Biochemist: The target is the integron-associated effector binding protein domain-containing protein from Capnocytophaga, possibly just one domain of it.

Target sequence: MSKHLERLNNIYWSFSKKYYNTVEEFKKDIEEYNLSCENEKEWRLDELVVDEPKIEMQYMAWVDPEHILPNEELMEDDDIFEEEPDDDEYGYQVELAATLLPDNGKSFLGYELLMKVHNQQANKELGDHVFYEGTEIERGENGIAILPIYCGS

Starting minibinder: SFERMREESKFIFILRKKYPDVQAVTGVFVKNENKAIILILFKNDFYKAIVENGEVKLEKITLKQVFEVGSENGTEKELELLKMRVIHALLNR

The two are predicted to dock like this:
């Protein structure tokens, strides 16, 4: 687990609004990105990184109400949209919790996990915080694996 | 942490409202609740932006100075990420 988390934290990526339909498509783009940056660490994610049939992804994004997807919950109070937006242009900056499931029903290979993390954010404005800076594995009250996705600018 | 991202967003928006043509933000170093140093690509040159008490002061800097500011204000990991972001900004300039 921890050495697999190390690889997950060695890889570079810039999130965008491009939606990926296959792990192969995503893998091609993220590998090219890391090769162009001459990443010398062990970053390739062709191995299991999370041995769980379900995880909770936590991340931050700028939203209006229509951006909240069916597999997501706001981590803020439900009435946040009744308040004045944090920014006139970008809307509300909120923390979101999304439920992600692996295709095999058992576990996430690294590229599949990151593709699903990327796709979860693809309909949302991230501002300048588009650069993936790693994650960790925490445990929720029900024992669910919680992966906060950290981004930088 | 998400709290760090919220703090950074506050300062970045002060900067972007005054300079909407900023091409890229490559590093943000929050000094306290009222001050941050932000490294940017603007008009195809690198600048150090000091955002303090709601005001922005820009200083044009060299690429060497970008990394000097990063090393003076960031951790070793943050300097590594700054290098990647500078490469990204230059490739997409």
């Amino acid at each position: 687990m921890s050495k697999h988390l190390e690889r997950l934290n060695n890889i570079y990526w810039s999130f965008s609004k491009k939606y990926y339909n296959t792990v192969e498509e995503f893998k091609k783009d993220i590998e090219e990105y890391n090769l162009s940056c001459e990443n010398e660490k062990e970053w390739r994610l062709d191995e299991l990184v999370v041995d769980e049939p379900k995880i909770e992804m936590q991340y931050m994004a700028w939203v209006d109400p229509e951006h909240i997807l069916p597999n997501e919950e706001l981590m803020e109070d439900d009435d946040i949209f009744e308040e004045e937006p944090d920014d006139d242009e970008y809307g509300y900056q909120v923390e979101l919790a999304a439920t992600l499931l692996p295709d095999n029903g058992k576990s996430f290979l690294g590229y599949e996990l990151l593709m699903k993390v990327h796709n979860q954010q693809a309909n949302k404005e991230l501002g300048d915080h588009v650069f993936y800076e790693g994650t960790e594995i925490e445990r929720g009250e029900n024992g669910i694996a919680i992966l906060p996705i950290y981004c930088g600018s | 942490s998400f709290e760090r991202m919220r703090e950074e967003s506050k300062f970045i928006f002060i900067l972007r409202k005054k300079y909407p043509d900023v091409q890229a933000v490559t590093g943000v170093f929050v000094k306290n609740e009222n001050k941050a140093i932000i490294l940017i690509l603007f008009k195809n040159d690198f600048y150090k932006a000091i955002v303090e008490n709601g005001e922005v002061k820009l200083e044009k800097i060299t690429l060497k100075q970008v990394f000097e500011v990063g090393s003076e204000n960031g951790t070793e990991k943050e300097l590594e990420l700054l290098k990647m972001r500078v490469i990204h900004a230059l490739l997409n300039r």

Where do they meet?

Structural biologist: The binder's first helix runs past target Met60, Glu95, His129 and Asp128 toward an acidic loop around Asp87. Its third helix faces target Tyr12, Tyr33, Phe131 and Glu133. All structures and outcomes here are model predictions, untested by experiment.

Biochemist: What does the replacement R85F do to the binder?

Structural biologist: It brings a predicted loss. In the third helix, phenylalanine keeps arginine's contacts with target Phe131, Gly152 and Ser153 but cannot form its salt bridge to Glu133. The charge probably matters.

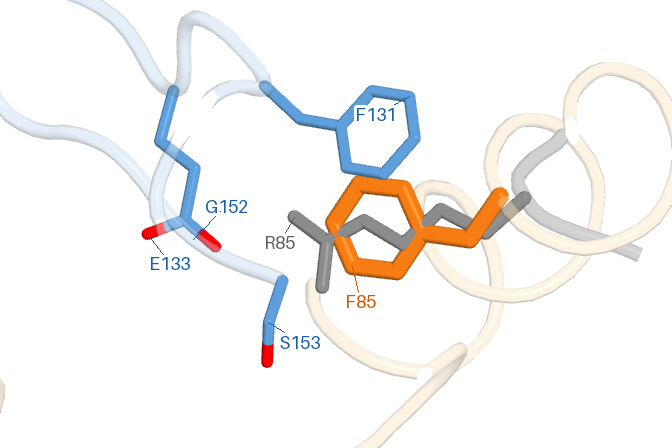
R85F beside target Phe131, Glu133, Gly152 and Ser153, with the old side chain gray, the new one orange and target residues blue. Each close-up shows one of several predicted models, with close polar atoms joined by dashes; the text goes by what most predictions agree on, which may be fewer bonds.

Biochemist: And R16D, in the first helix?

Structural biologist: A large predicted loss. Arginine pairs with target Asp128, whereas aspartate puts negative charge beside negative charge.

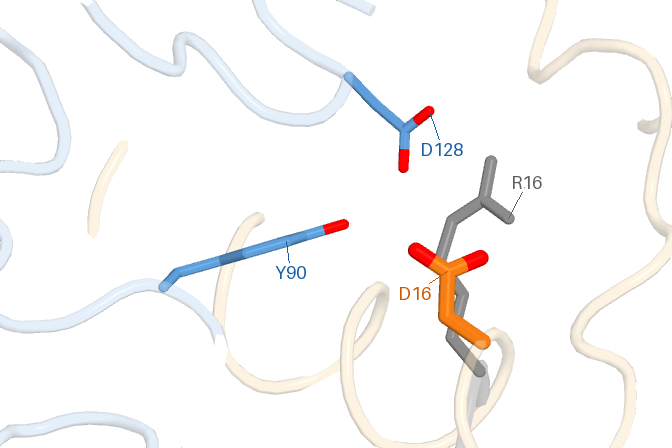
R16D with target Tyr90 and Asp128.

Biochemist: How does K77W fare?

Structural biologist: No predicted change. This third-helix lysine sits near the similarly charged target Lys41. Tryptophan removes that pairing and only grazes target Glu133, so the repulsion seems to cost little.

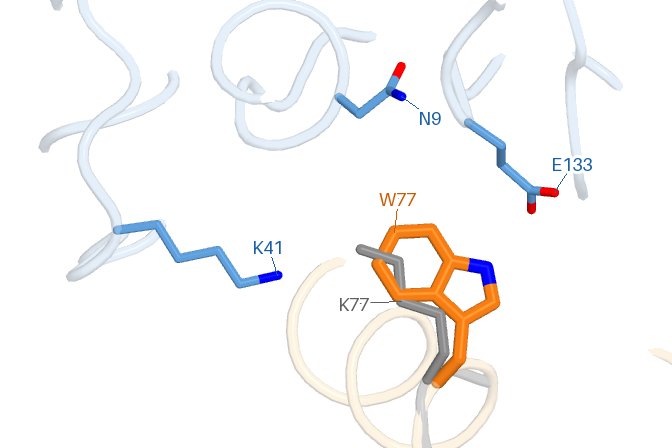
K77W with target Asn9, Lys41 and Glu133.

Biochemist: What about F13W?

Structural biologist: The prediction stays level. Phenylalanine, in the first helix, rests against target Trp62, Asp87 and Tyr90, while tryptophan merely brushes Asp87. The original ring's contacts may contribute little.

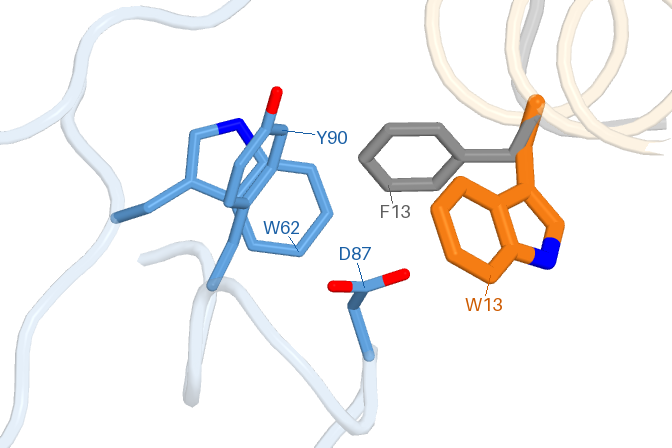
F13W with target Trp62, Asp87 and Tyr90.

Biochemist: And V25I, in the first strand?

Structural biologist: Neither a predicted gain nor a loss. Both branched side chains lie against target Asp128 and Ser153, and the extra carbon finds no new partner.

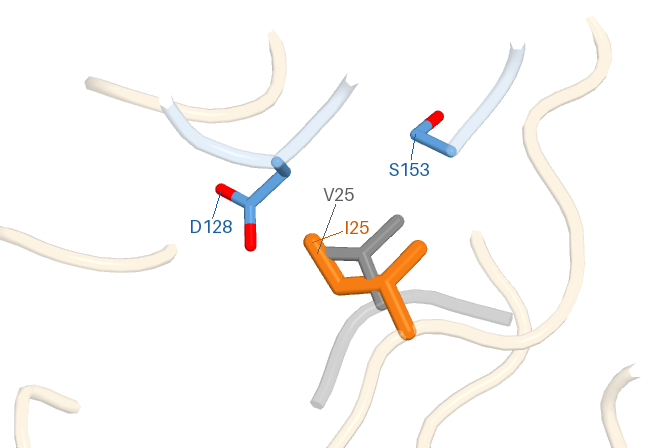
V25I with target Asp128 and Ser153.

Biochemist: What happens with R16A?

Structural biologist: The predicted loss is large. Alanine makes no lasting target contact, and the bridge to target Asp128 disappears. Since a neutral residue also suffers, losing that bridge probably explains more than repulsion from aspartate does.

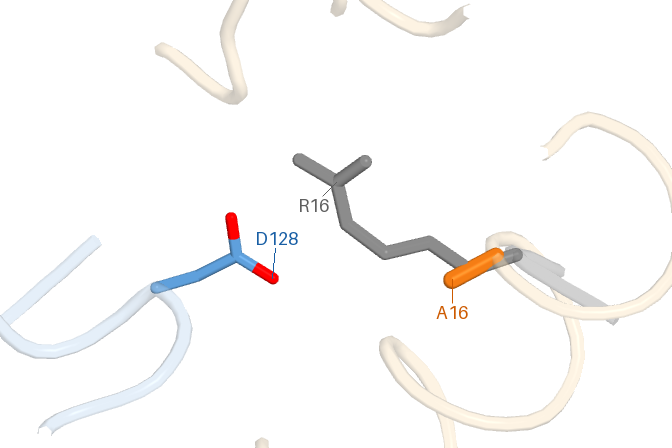
R16A with target Asp128.

Biochemist: What of the candidate with R6S?

Structural biologist: It suffers a large predicted loss. From the first helix, arginine leans on target Met60, bridges to Glu76 and Glu95, and hydrogen-bonds to the Gln93 backbone. With serine the binder cannot be placed reliably, so its contacts are unknown, but such a short, neutral residue is unlikely to replace that network.

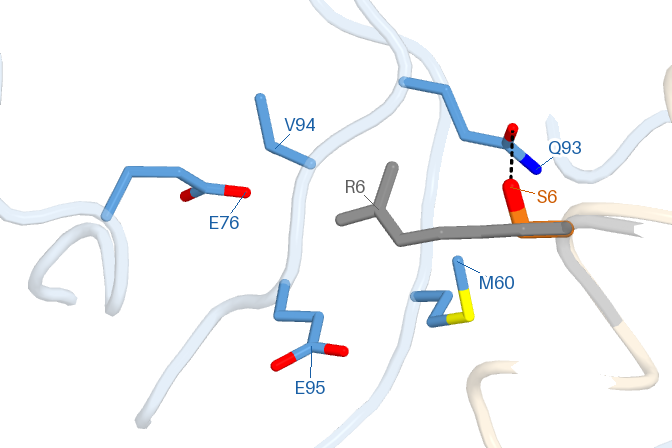
R6S with target Met60, Glu76, Gln93 and Glu95.

Biochemist: And E80L, in the third helix?

Structural biologist: That is a predicted loss. Glutamate hydrogen-bonds to target Tyr12 and pairs with Lys41. Leucine can do neither and hardly reaches them, suggesting that this spot favors an acid.

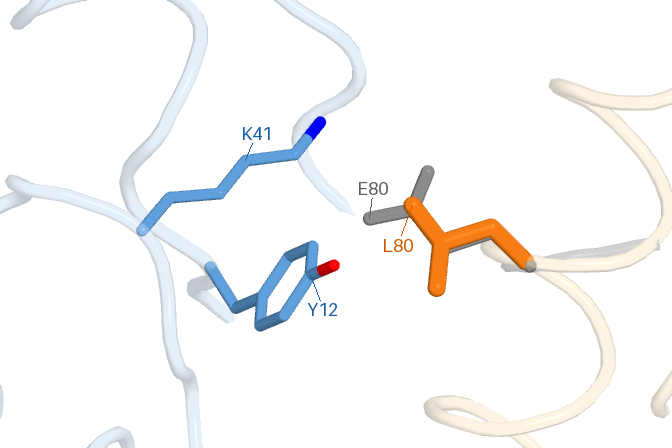
E80L with target Tyr12 and Lys41.

Biochemist: Where does F13R lead?

Structural biologist: To a predicted gain, making this candidate the incumbent. Arginine gives up target Trp62 but stays against Asp87 and Tyr90, adding salt bridges to Asp87 and Glu89 and a hydrogen bond to Tyr90. Binder Lys17 also picks up target Asp88. Positive charge seems to suit this acidic loop better than a ring.

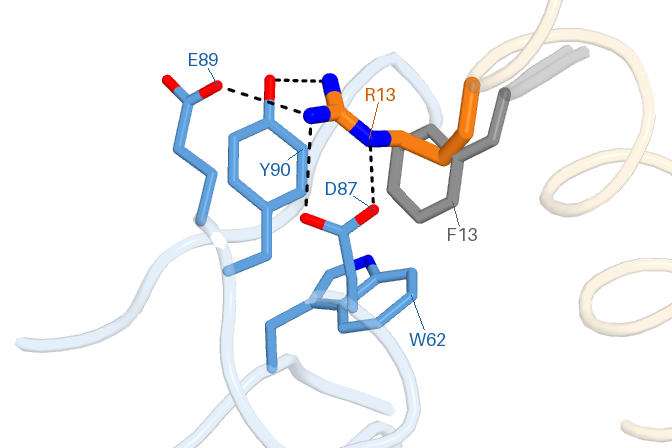
F13R with target Trp62, Asp87, Glu89 and Tyr90.

Biochemist: With that carried forward, what does E8Y do?

Structural biologist: It gives a predicted loss. The incumbent's first-helix glutamate hydrogen-bonds to target His129 and Ser153, while tyrosine just lies against His129. Binder Met5 and Ser9 gain hydrogen bonds to that histidine, apparently without compensating.

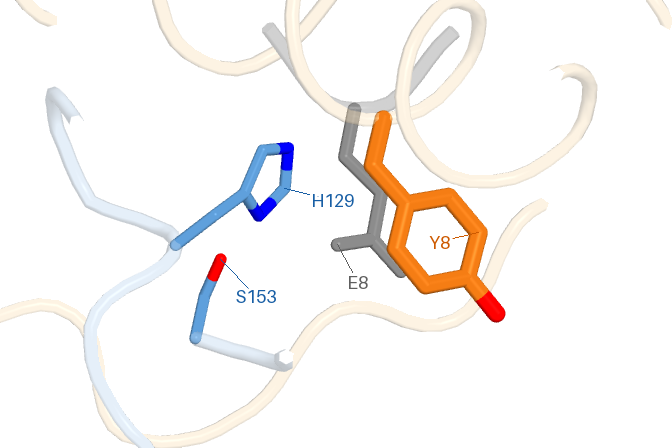
E8Y with target His129 and Ser153.

Biochemist: And F2M, at the start of that helix?

Structural biologist: The candidate is predicted to match the incumbent. Methionine retains phenylalanine's contacts with target Tyr59, Met60 and Glu95, dropping Gln58 and Tyr150. A flexible hydrophobic chain appears sufficient.

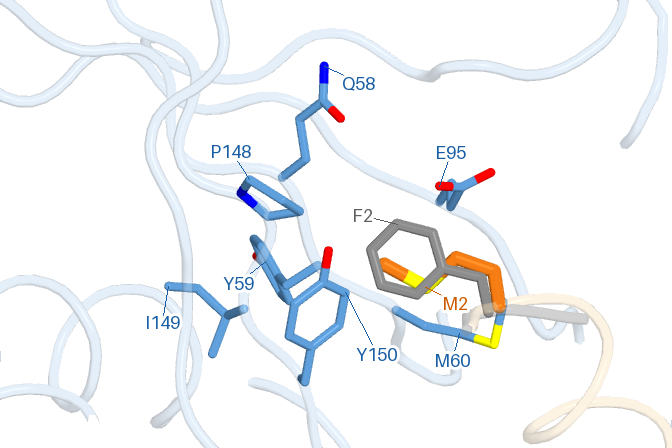
F2M with target Gln58, Tyr59, Met60, Glu95 and Tyr150.

Biochemist: How about E8P?

Structural biologist: A large predicted loss, with no trustworthy placement of the binder. Proline lacks the carboxylate that engages target His129 and Ser153. It also has no backbone amide hydrogen and may distort the helix, which could explain why it fares worse than tyrosine.

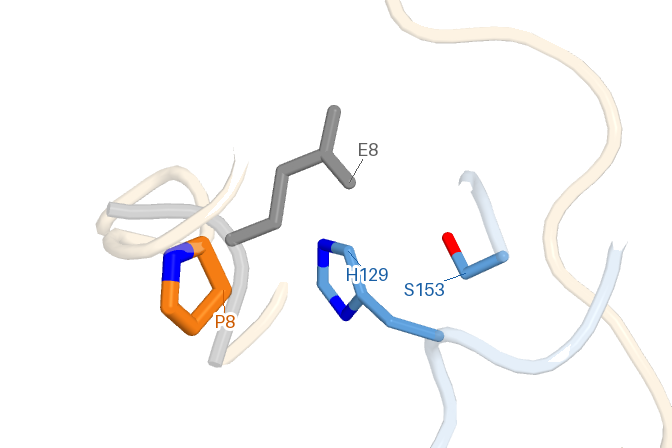
E8P with target His129 and Ser153.

Biochemist: What does M84R do in the third helix?

Structural biologist: It leaves the prediction about even. Methionine nestles among target Tyr12, Tyr33, Cys37 and Phe131. Arginine keeps only Tyr12 but hydrogen-bonds to the Tyr132 backbone, perhaps an even trade.

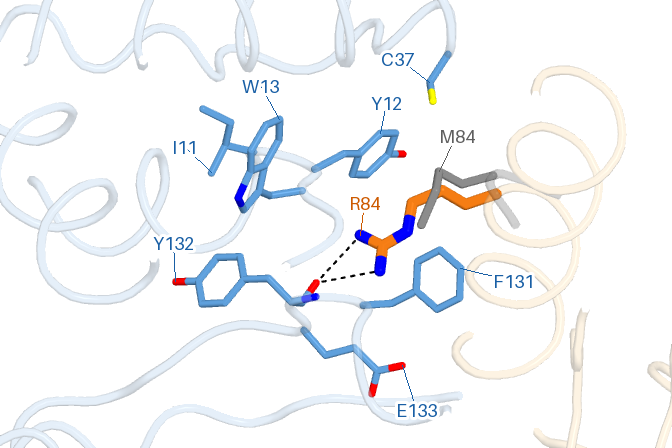
M84R with target Tyr12, Cys37, Phe131 and Tyr132.

Biochemist: And L81F, in the same helix?

Structural biologist: A predicted gain, so it joins F13R in the incumbent. Leucine touches target Glu133; phenylalanine keeps that contact and reaches Tyr12, plausibly benefiting from ring meeting ring. Elsewhere, binder Lys77 no longer sits close to target Lys41, and binder Phe2 gains contact with target Pro148.

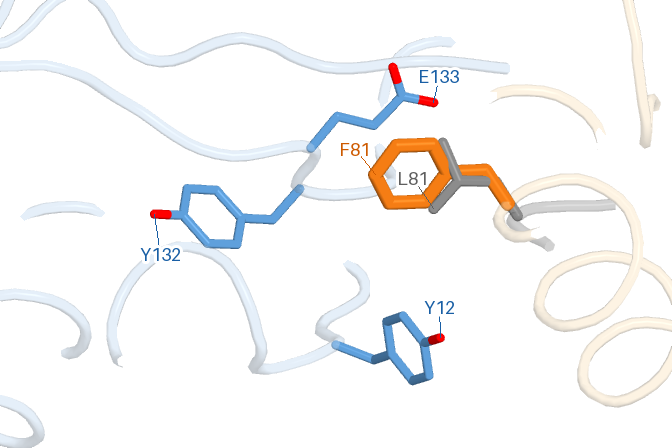
L81F with target Tyr12, Tyr132 and Glu133.

Biochemist: What comes of S1G?

Structural biologist: No predicted difference. At the binder's tip, serine and glycine both just skim target Tyr150, so the hydroxyl looks dispensable.

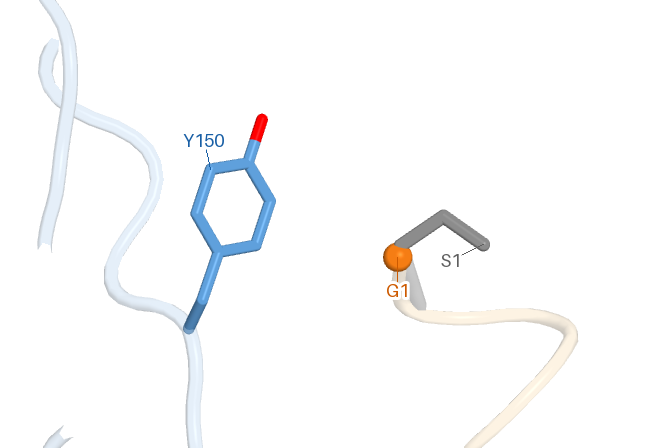
S1G with target Tyr150.

Biochemist: And I50T, in the third strand?

Structural biologist: The predicted result is unchanged. Neither isoleucine nor the more polar threonine holds any contact with the target.

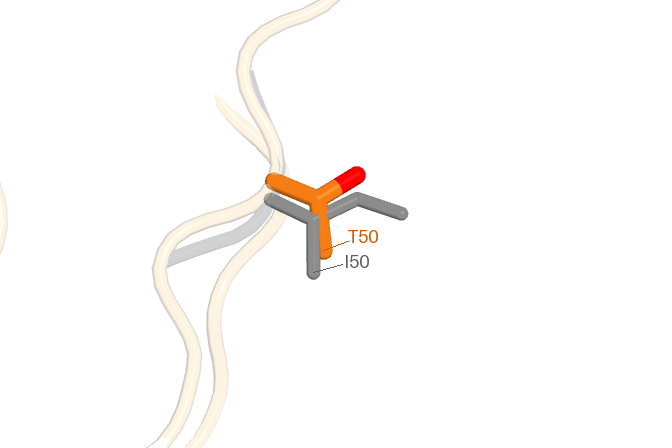
I50T, with no target residue near enough to show.

Biochemist: How does R13Y compare with the incumbent?

Structural biologist: It shows a predicted loss. Tyrosine still touches target Asp87, but the salt bridges to Asp87 and Glu89 and the hydrogen bond to Tyr90 vanish. Binder Lys17 loses its bridge to target Asp87 too. A polar ring seems a poor substitute for charge.

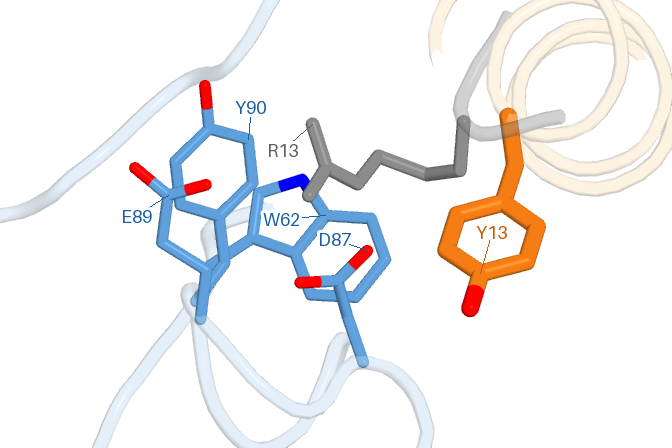
R13Y with target Trp62, Asp87, Glu89 and Tyr90.

Biochemist: And R4K?

Structural biologist: Predicted to be neutral. This first-helix position keeps its positive charge, and neither side chain steadily engages the target.

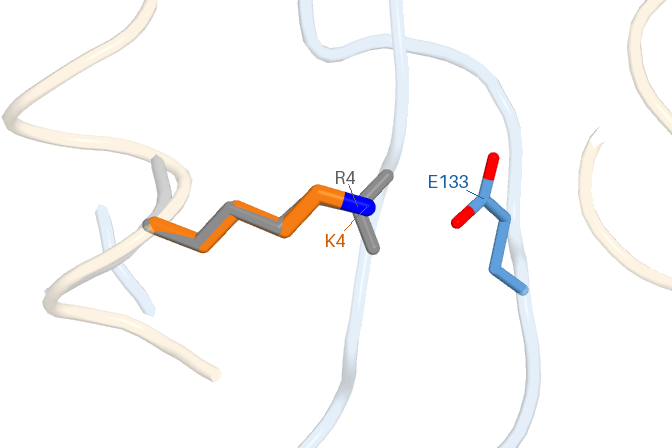
R4K with target Glu133.

Biochemist: Which design comes out best overall?

Structural biologist: The incumbent carrying F13R/L81F. It shows a large predicted gain over the start, and its interface is modelled with confidence.

Final sequence: SFERMREESKFIRILRKKYPDVQAVTGVFVKNENKAIILILFKNDFYKAIVENGEVKLEKITLKQVFEVGSENGTEKELEFLKMRVIHALLNR

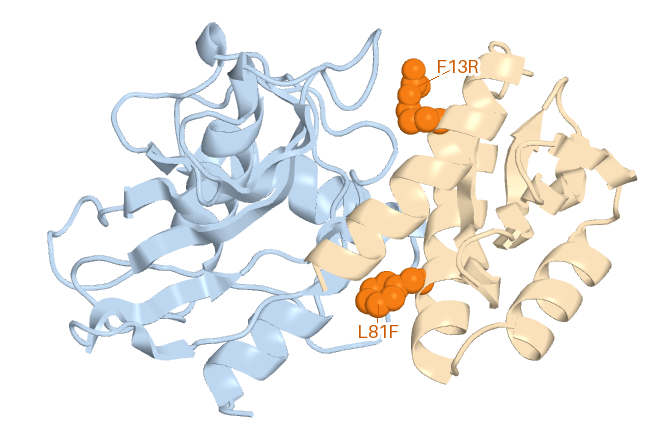
The final complex, with the target pale blue, the binder pale orange and the side chains changed from the start as orange spheres.

Biochemist: So what does this target want from a binder?

Structural biologist: The predictions chiefly favor positive charge facing its acidic residues. On the binder's first helix, that means Arg6 for target Glu76 and Glu95, Arg13 for Asp87 and Glu89, and Arg16 for Asp128. Replacing Arg6 or Arg16 is especially costly. Binder Glu8 supplies hydrogen bonds to target His129 and Ser153.

On the third helix, they favor binder Glu80 toward target Tyr12 and Lys41, Arg85 toward target Glu133, and an aromatic ring at binder position 81 against target Tyr12. Binder positions 2 and 84 are more forgiving, accepting methionine and arginine respectively. Binder Met5 and His88 also sit in the interface, but their importance is untested.

The predictions argue against shortening the key arginines, putting an acid opposite target Asp128, placing proline at binder position 8, or trading well-paired charges for hydrophobic or aromatic side chains.